# A nanobody on the strands and loops of a cupin

The surface this nanobody covers has two main parts: a short strand whose backbone is available for hydrogen bonding, and a long loop near the C-terminus, rich in alanine and other nonpolar residues. Both belong to the target, a cupin domain-containing protein from Micrococcales. Every structure and outcome here is a model's prediction, and none has been tested experimentally.

Target sequence: MRQSTTNGPIDYRNDGEWGPAYLLRTDSLDLGVVRLRPGDLVDNHYHEHCDESFVVLEGECTLWTDMSRRSTMRQGEVYSCAPGERHCVVNESDADCRFVFIKSPPSPGDTIPDAWLPPRAADAG

Starting nanobody: EVQLVESGGGVVQPGGSLRLSCAASGFTMGEYIMYWYRQAAGIERELIASITSGGGTRYADSVKGRFTISRDNSENTMYLQMNSLRAEDTGLYYCVKGASPGGWLVGTRKYLHWGQGTLVTVSS

In silico complex, binder last:
């Protein structure tokens, strides 16, 4: 049995404050949490060999899939992207968003950028 | 200080070609996703082409097969080769630096940087 938490101090990648943090890494899955502050984003990308699933813990954020479908992910909701499905997450709200991500199976080097910006992100210039 | 300077715009007849350049300073262009946008009068800006740090490219349907994005990392410069130009290609063309470095998936919108634009006019 392995244990971790999304509710304690978390060493997020960007100065301990925001971005991803991996919490469990097993032979069968990677599981972590992302903190996005207002205006933060996960760039558009896909995976060739894994599903990536999201569970919103706190706040809300915008999920774009296949550069066309926009969904607002809210606390408690669950989303899943299949292999090949492009996805981009943007915090368009004025509060923090935190969500769990799960990649199964683990696939090192399997994060492939597909350079696209959602419409409202372009207005930040 | 991040700077993006577009050049190469001008007046051209339909069917003609132009090559736009975007010279970057204050950052290493090859570490970022880079974008070309265009804006016609009275219309929202349109993403037309992009290039990842790894060299992968993406094009809007309206320009596929006619436009080619490229980057010369040794010159810290990005290009847009525009062939078979049409009247609807008229507009102000912007170079845009992405929100996150290559290899880092997570970034922030406030670090997007836009150039001033270069005008392309396609008219008879």
């Amino acid at each position: 049995m392995r244990q971790s938490t999304t509710n304690g101090p978390i060493d997020y990648r960007n100065d301990g404050e925001w971005g991803p943090a991996y919490l469990l890494r097993t032979d069968s899955l990677d599981l972590g949490v992302v903190r996005l502050r207002p205006g933060d984003l996960v760039d558009n990308h896909y995976h060739e060999h894994c599903d990536e699933s999201f569970v919103v813990l706190e706040g809300e954020c915008t999920l774009w899939t296949d550069m066309s479908r926009r969904s607002t992910m809210r606390q408690g909701e669950v989303y899943s992207c299949a292999p090949g499905e492009r996805h981009c997450v943007v915090n368009e709200s004025d509060a923090d968003c935190r969500f769990v991500f799960i990649k199964s199976p683990p696939s090192p080097g399997d994060t492939i950028p597909d350079a696209w910006l959602p419409p409202r992100a372009a207005d930040a210039g | 200080e991040v700077q993006l300077v577009e050049s190469g715009g001008g007046v051209v007849q339909p069917g003609g070609s132009l090559r736009l350049s975007c010279a970057a300073s204050g950052f290493t262009m090859g570490e970022y996703i880079m974008y070309w946008y265009r804006q016609a009068a009275g219309i929202e800006r349109e993403l037309i082409a992009s290039i990842t740090s790894g060299g992968g490219t993406r094009y809007a349907d309206s320009v596929k097969g006619r436009f080619t994005i490229s980057r010369d990392n040794s010159e810290n410069t990005m290009y847009l080769q525009m062939n078979s130009l049409r009247a609807e290609d008229t507009g102000l063309y912007y170079c845009v630096k992405g929100a996150s470095p290559g290899g880092w998936l997570v970034g922030t919108r406030k670090y997007l940087h836009w150039g001033q634009g270069t005008l392309v006019t396609v008219s008879s």

The binder's third hypervariable loop, CDR3, pairs with the target's backbone between Gly39 and Asp43. CDR1 and CDR2 gather around Ala115 in the target's long loop, and framework residues cover the stretch beyond it. Each variant is built on, and compared with, the best design so far, called the incumbent.

## Around the target's Ala115

For this binder, Ser50Tyr is predicted to hinder binding severely. In the incumbent, Ser50 of CDR2 rests against the target's Ala115 and hydrogen-bonds to its backbone. Tyrosine also has a hydroxyl, but carries it at the end of a bulky ring, probably too far out to make the same bond. The variant cannot be placed reliably on the target, and serine stays.

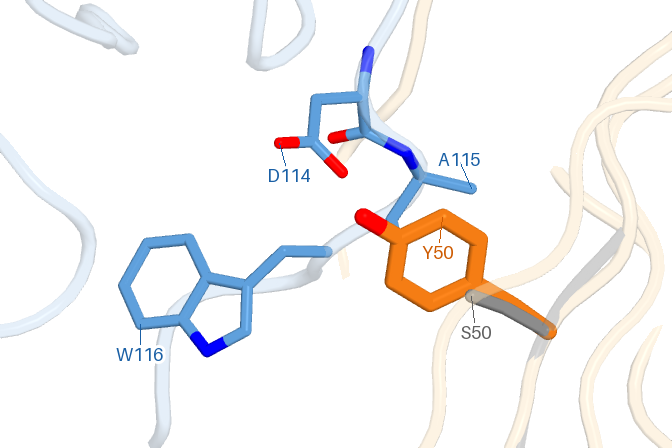
Ser50Tyr laid onto the earlier design's pose, with the old side chain gray, the new one orange, and target Asp114, Ala115 and Trp116 blue. Only one of the repeated predictions is pictured each time, with dashes for its possible hydrogen bonds; the discussion ignores those that don't recur across predictions.

Taken alone, the Ile33Val variant is expected to bind far less tightly than the incumbent. Ile33, in CDR1, also leans on the target's Ala115. Valine is just one carbon smaller, yet no dependable binding arrangement emerges. That single contact does not readily explain so large a drop.

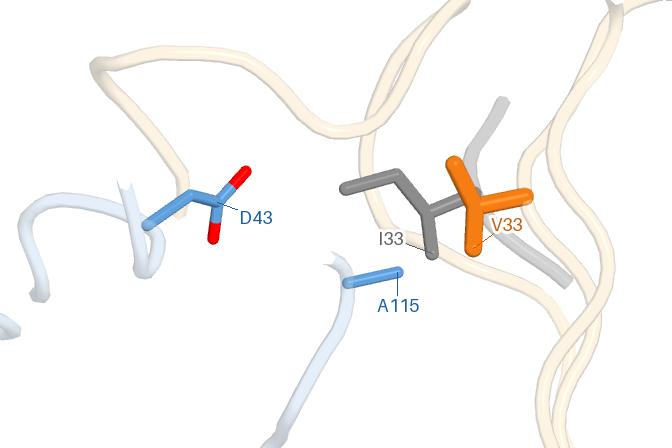
Ile33Val beside the target's Asp43 and Ala115.

## CDR3 and the contacts on strand and loop

If Trp104Ser is tested, it should come out far ahead of the incumbent. Neither side chain at this CDR3 position keeps in steady touch with the target, and elsewhere the binder's Arg109 loses a contact with target Ala124, so the contacts leave the gain unexplained. Ser104 is carried forward.

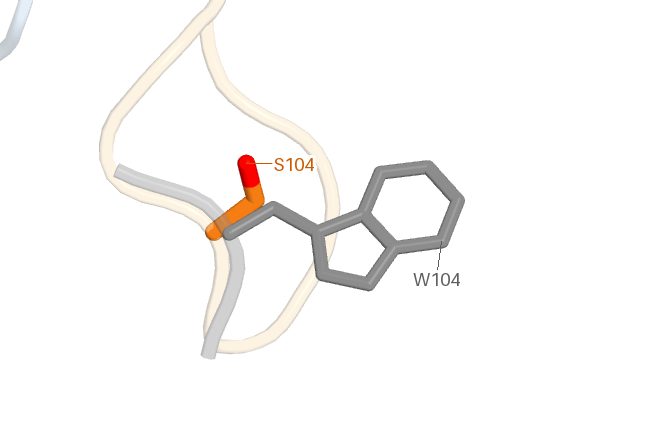
Trp104Ser, with no target residue near enough to draw.

Together, Tyr35Leu, Thr52His and Ser100Arg are predicted to hinder binding greatly. In the incumbent, Tyr35 of CDR1 spans the target's Ala115, Trp116 and Leu117, Thr52 of CDR2 touches Ala115, and Ser100 of CDR3 hydrogen-bonds to target Asp43. The variant gives up a broad ring, enlarges two small residues and has no trustworthy fit. The blame cannot be assigned to any one mutation.

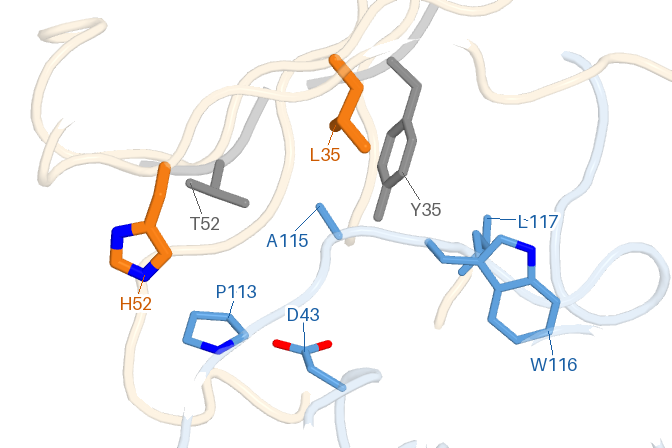
Tyr35Leu and Thr52His with the target's Asp43, Pro113, Ala115, Trp116 and Leu117.

On its own, the Arg109Leu variant is modelled to bind about as tightly as the incumbent. This CDR3 residue makes a backbone-to-backbone hydrogen bond with target Gly39, which survives the swap, as do its contacts with Gly39 and Ala121. Leucine loses a hydrogen bond to the backbone of target Arg120 but adds a nonpolar contact with Leu41, plausibly an even trade. The incumbent stays.

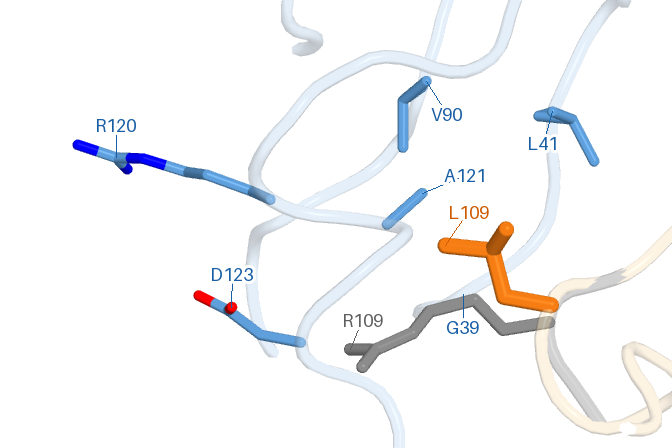
Arg109Leu among the target's Gly39, Leu41, Val90, Arg120, Ala121 and Asp123.

A variant combining Tyr35Ser, Ser50Thr and Thr108Glu should finish far behind the incumbent. It removes the ring lying along the target's long loop and adds a methyl group beside Ala115. In CDR3, Thr108 hydrogen-bonds to target Asp40, whose negative charge could repel a glutamate. With no reliable structure for the variant, all three remain suspects.

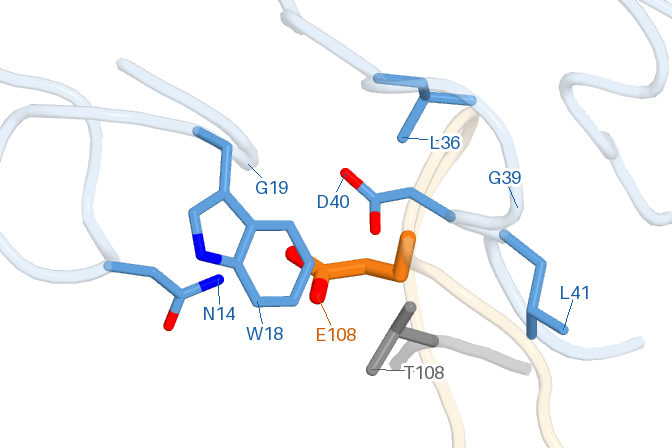
Thr108Glu laid onto the earlier design's pose, near target residues including Trp18, Gly39, Asp40 and Leu41.

## CDR2 and the length of the long loop

For this binder, Gly56Arg is predicted to help binding. Glycine at this CDR2 position makes no lasting contact, whereas arginine hydrogen-bonds to the target's Tyr46 and lies against its Ile112. A long hydrocarbon stem with a polar tip seems well suited to reaching both. Arg56 joins the incumbent.

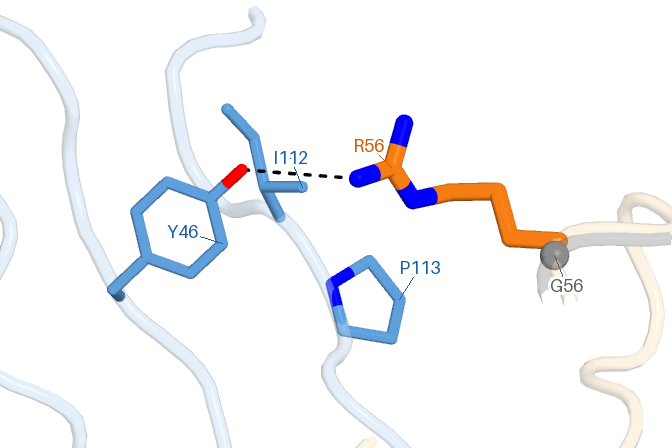
Gly56Arg with the target's Tyr46, Ile112 and Pro113.

The variant carrying Tyr35Ile, Arg58Lys and Ala99Met is expected to bind much less tightly than the incumbent. Besides replacing the tyrosine ring, it alters Arg58 of CDR2, which touches target Met67 and forms a salt bridge with Asp114, and Ala99 of CDR3, which sits against target Leu41. Lysine preserves the charge, while methionine needs more room than alanine. No convincing complex emerges to tell these effects apart.

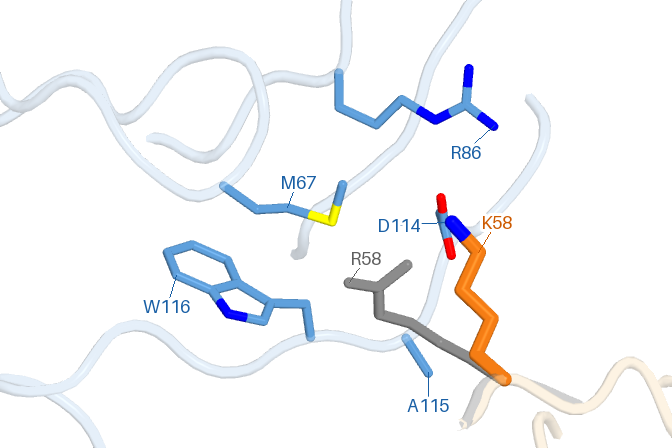
Arg58Lys laid onto the earlier design's pose, with the target's Met67, Arg86, Asp114, Ala115 and Trp116.

If Ile33Ala, Arg109Leu and Leu112Ile are tested together, they should come out ahead of the incumbent. The binder's Ala33 only grazes target Ala115, but its Thr52 gains contacts with Pro113 and Ala115. In CDR3, Leu109 keeps the backbone bond to target Gly39 and reaches the nonpolar Val90, while Ile112 touches target Leu117 just as leucine did.

All three mutations are carried forward and share the credit, since Arg109Leu was neutral alone and the others were not isolated. Alanine's acceptability here also suggests that lost bulk is too simple an explanation for the Ile33Val result.

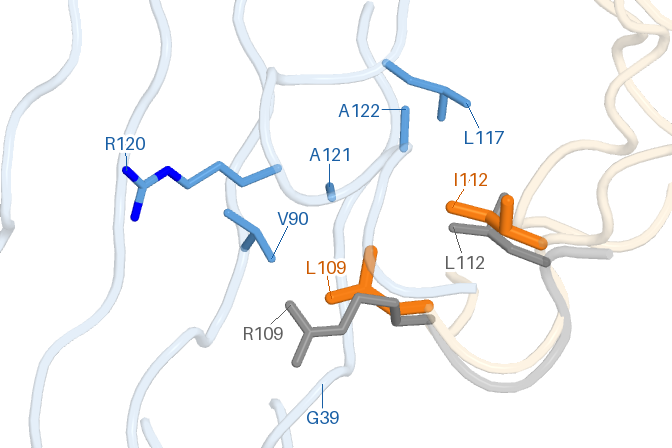
Arg109Leu and Leu112Ile with the target's Gly39, Val90, Leu117, Arg120, Ala121 and Ala122.

For this binder, Tyr35Asn is computed to hinder binding badly. Where tyrosine covers the target's Ala115, Trp116 and Leu117, asparagine just brushes Ala115. The nanobody shifts, its Ser50 loses both its hydrogen bond and its packing with Ala115, and its Thr52 leaves target Pro113. This variant isolates position 35, and suggests that the ring both covers nonpolar surface and keeps its neighbours in place. Tyrosine stays.

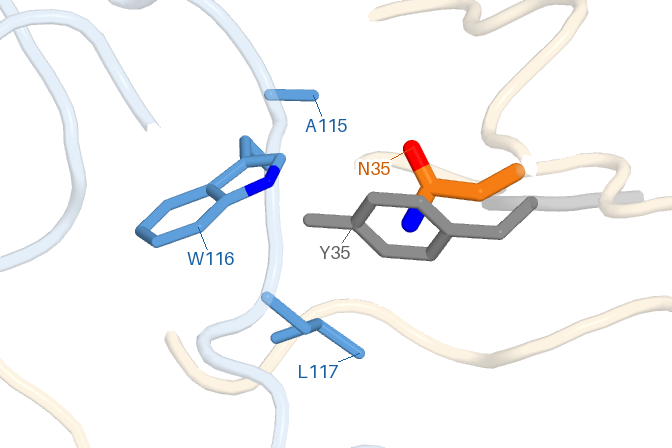
Tyr35Asn facing the target's Ala115, Trp116 and Leu117.

## The strand edge and the patch around the target's Asp114

With Ser50Leu, Ser100Tyr and Gly107Gln, the nanobody is expected to bind far less tightly than the incumbent. The two serines hydrogen-bond to the target's Ala115 backbone and Asp43 respectively, and Gly107 of CDR3 pairs with the backbone of target Leu41. Three small residues become large at close contacts, so crowding is plausible, though the variant's placement is too uncertain to confirm it.

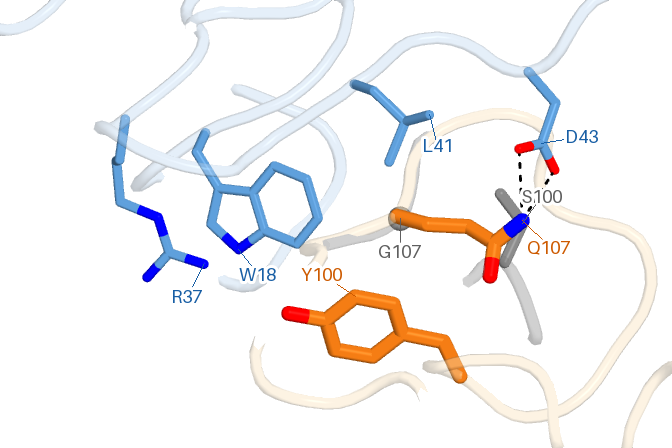
Gly107Gln and Ser100Tyr near the target's Trp18, Arg37, Leu41 and Asp43.

Put to the test, Ser50Asp, Arg58Lys and Ser100Ile together should land far behind the incumbent. Asp50 loses serine's bond to the target's Ala115 backbone and hardly meets that residue. Lys58 keeps the salt bridge to target Asp114 and bonds to the Ala115 backbone itself, but leaves Met67. Ile100 touches target Leu41 and Asp43 but has no hydroxyl to offer the aspartate. The binder's Thr52 also comes away from the long loop. The new contacts apparently fail to repay these losses.

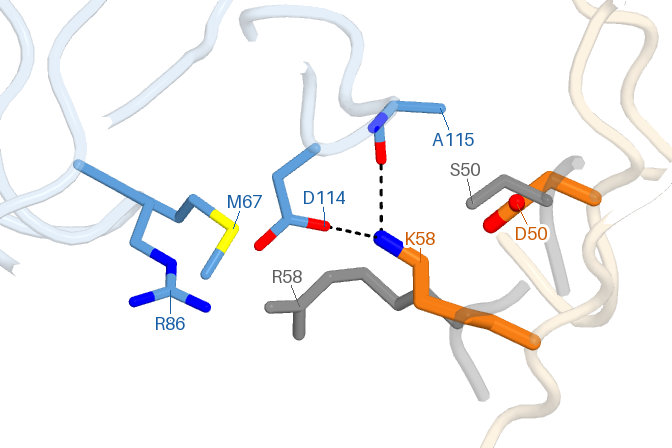
Arg58Lys and Ser50Asp with the target's Met67, Arg86, Asp114 and Ala115.

For this binder, Leu105His is predicted to be binding-neutral. Histidine at this CDR3 position retains the backbone bond to target Asp43 and the contact with Thr111, but drops those with Val42 and His45. The binder's Val106 picks up Val42, while a few contacts elsewhere lapse. As at position 109, backbone pairing may matter more than the particular side chain. Leucine stays.

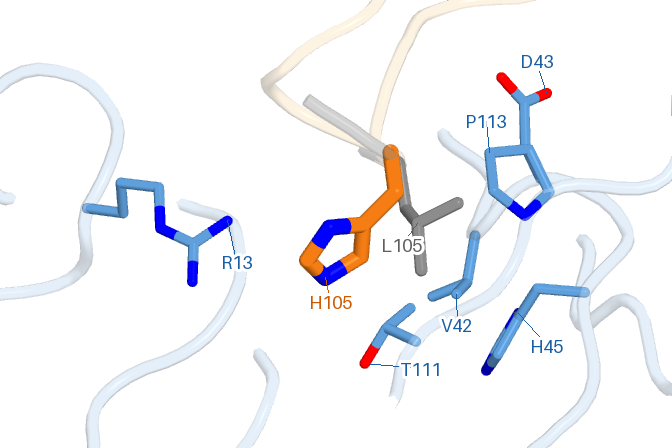
Leu105His among the target's Arg13, Val42, Asp43, His45, Thr111 and Pro113.

The variant with Arg56Ala, Arg58Asn and Gly107Ala is modelled to bind much less tightly than the incumbent. Ala56 loses arginine's contacts with the target's Tyr46, Ile112 and Pro113. Asn58 leaves target Met67 and turns the Asp114 salt bridge into a hydrogen bond. Ala107 still pairs with target Leu41, so the visible damage lies mainly in CDR2, although no mutation is isolated. Both arginines sit near the target's positively charged Arg86, but any relief from that repulsion appears to be outweighed.

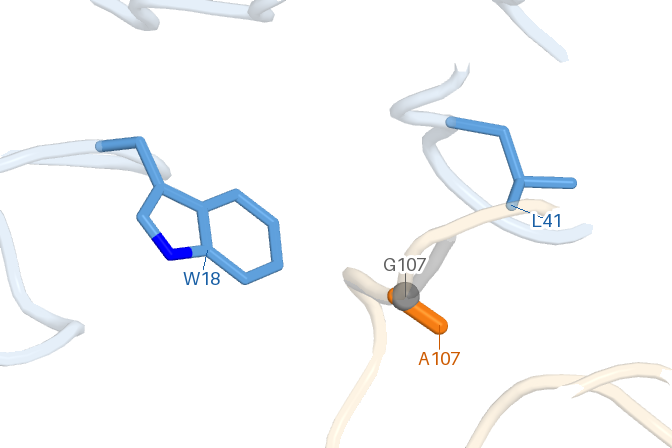
Gly107Ala beside the target's Trp18 and Leu41.

## The edge of CDR1

If Met29Phe is tested, it should come out about level with the incumbent. Neither residue at this CDR1 position makes a sustained contact with the target. In the framework, Arg45 loses a salt bridge to target Asp123 and Trp114 loses a hydrogen bond to the backbone of target Ala122, which suggests that those links contribute little. Methionine stays.

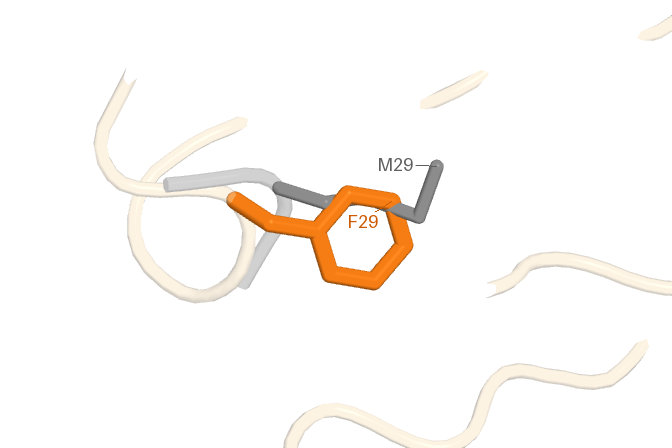
Met29Phe, with no target residue close enough to appear.

## The whole interface

The best design overall carries Ile33Ala, Gly56Arg, Trp104Ser, Arg109Leu and Leu112Ile. It is predicted to bind far better than the starting nanobody, and its interface is modelled with confidence.

Final nanobody: EVQLVESGGGVVQPGGSLRLSCAASGFTMGEYAMYWYRQAAGIERELIASITSGGRTRYADSVKGRFTISRDNSENTMYLQMNSLRAEDTGLYYCVKGASPGGSLVGTLKYIHWGQGTLVTVSS

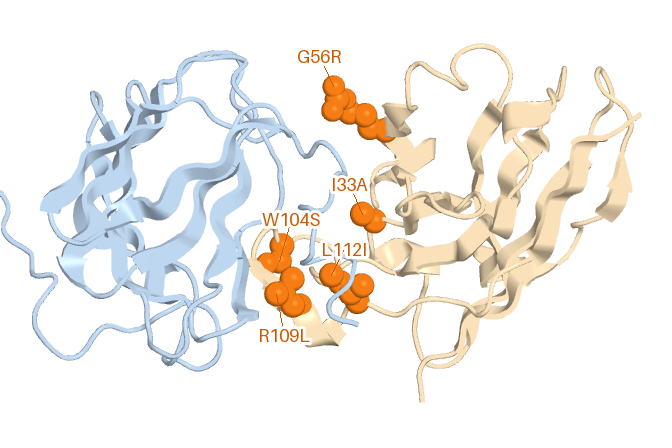
The final complex, with the target pale blue, the binder pale orange and the side chains that differ from the start as orange spheres.

Against the target's long loop, the predictions favor a broad aromatic ring at binder position 35 and a small hydrogen-bonding serine at 50. Every variant that replaces either fares much worse, and each position has a single mutation to support that reading. Arginine at 56 usefully extends the interface to the target's Tyr46 and Ile112. Arginine also looks suitable at 58, opposite target Asp114, though it was only changed in combinations.

Along the strand, the predictions favor backbone pairing through binder positions 105, 107 and 109, with some freedom of side chain at 105 and 109. Small hydroxyl-bearing residues at 100 and 108 appear to suit the target's Asp43 and Asp40, again on evidence from combined mutations. At binder position 104, serine is strongly preferred to tryptophan despite making no steady contact. The changes to avoid, as modelled, are losing the ring at 35, adding bulk at 50, placing valine at 33, and trading away several polar contacts at once.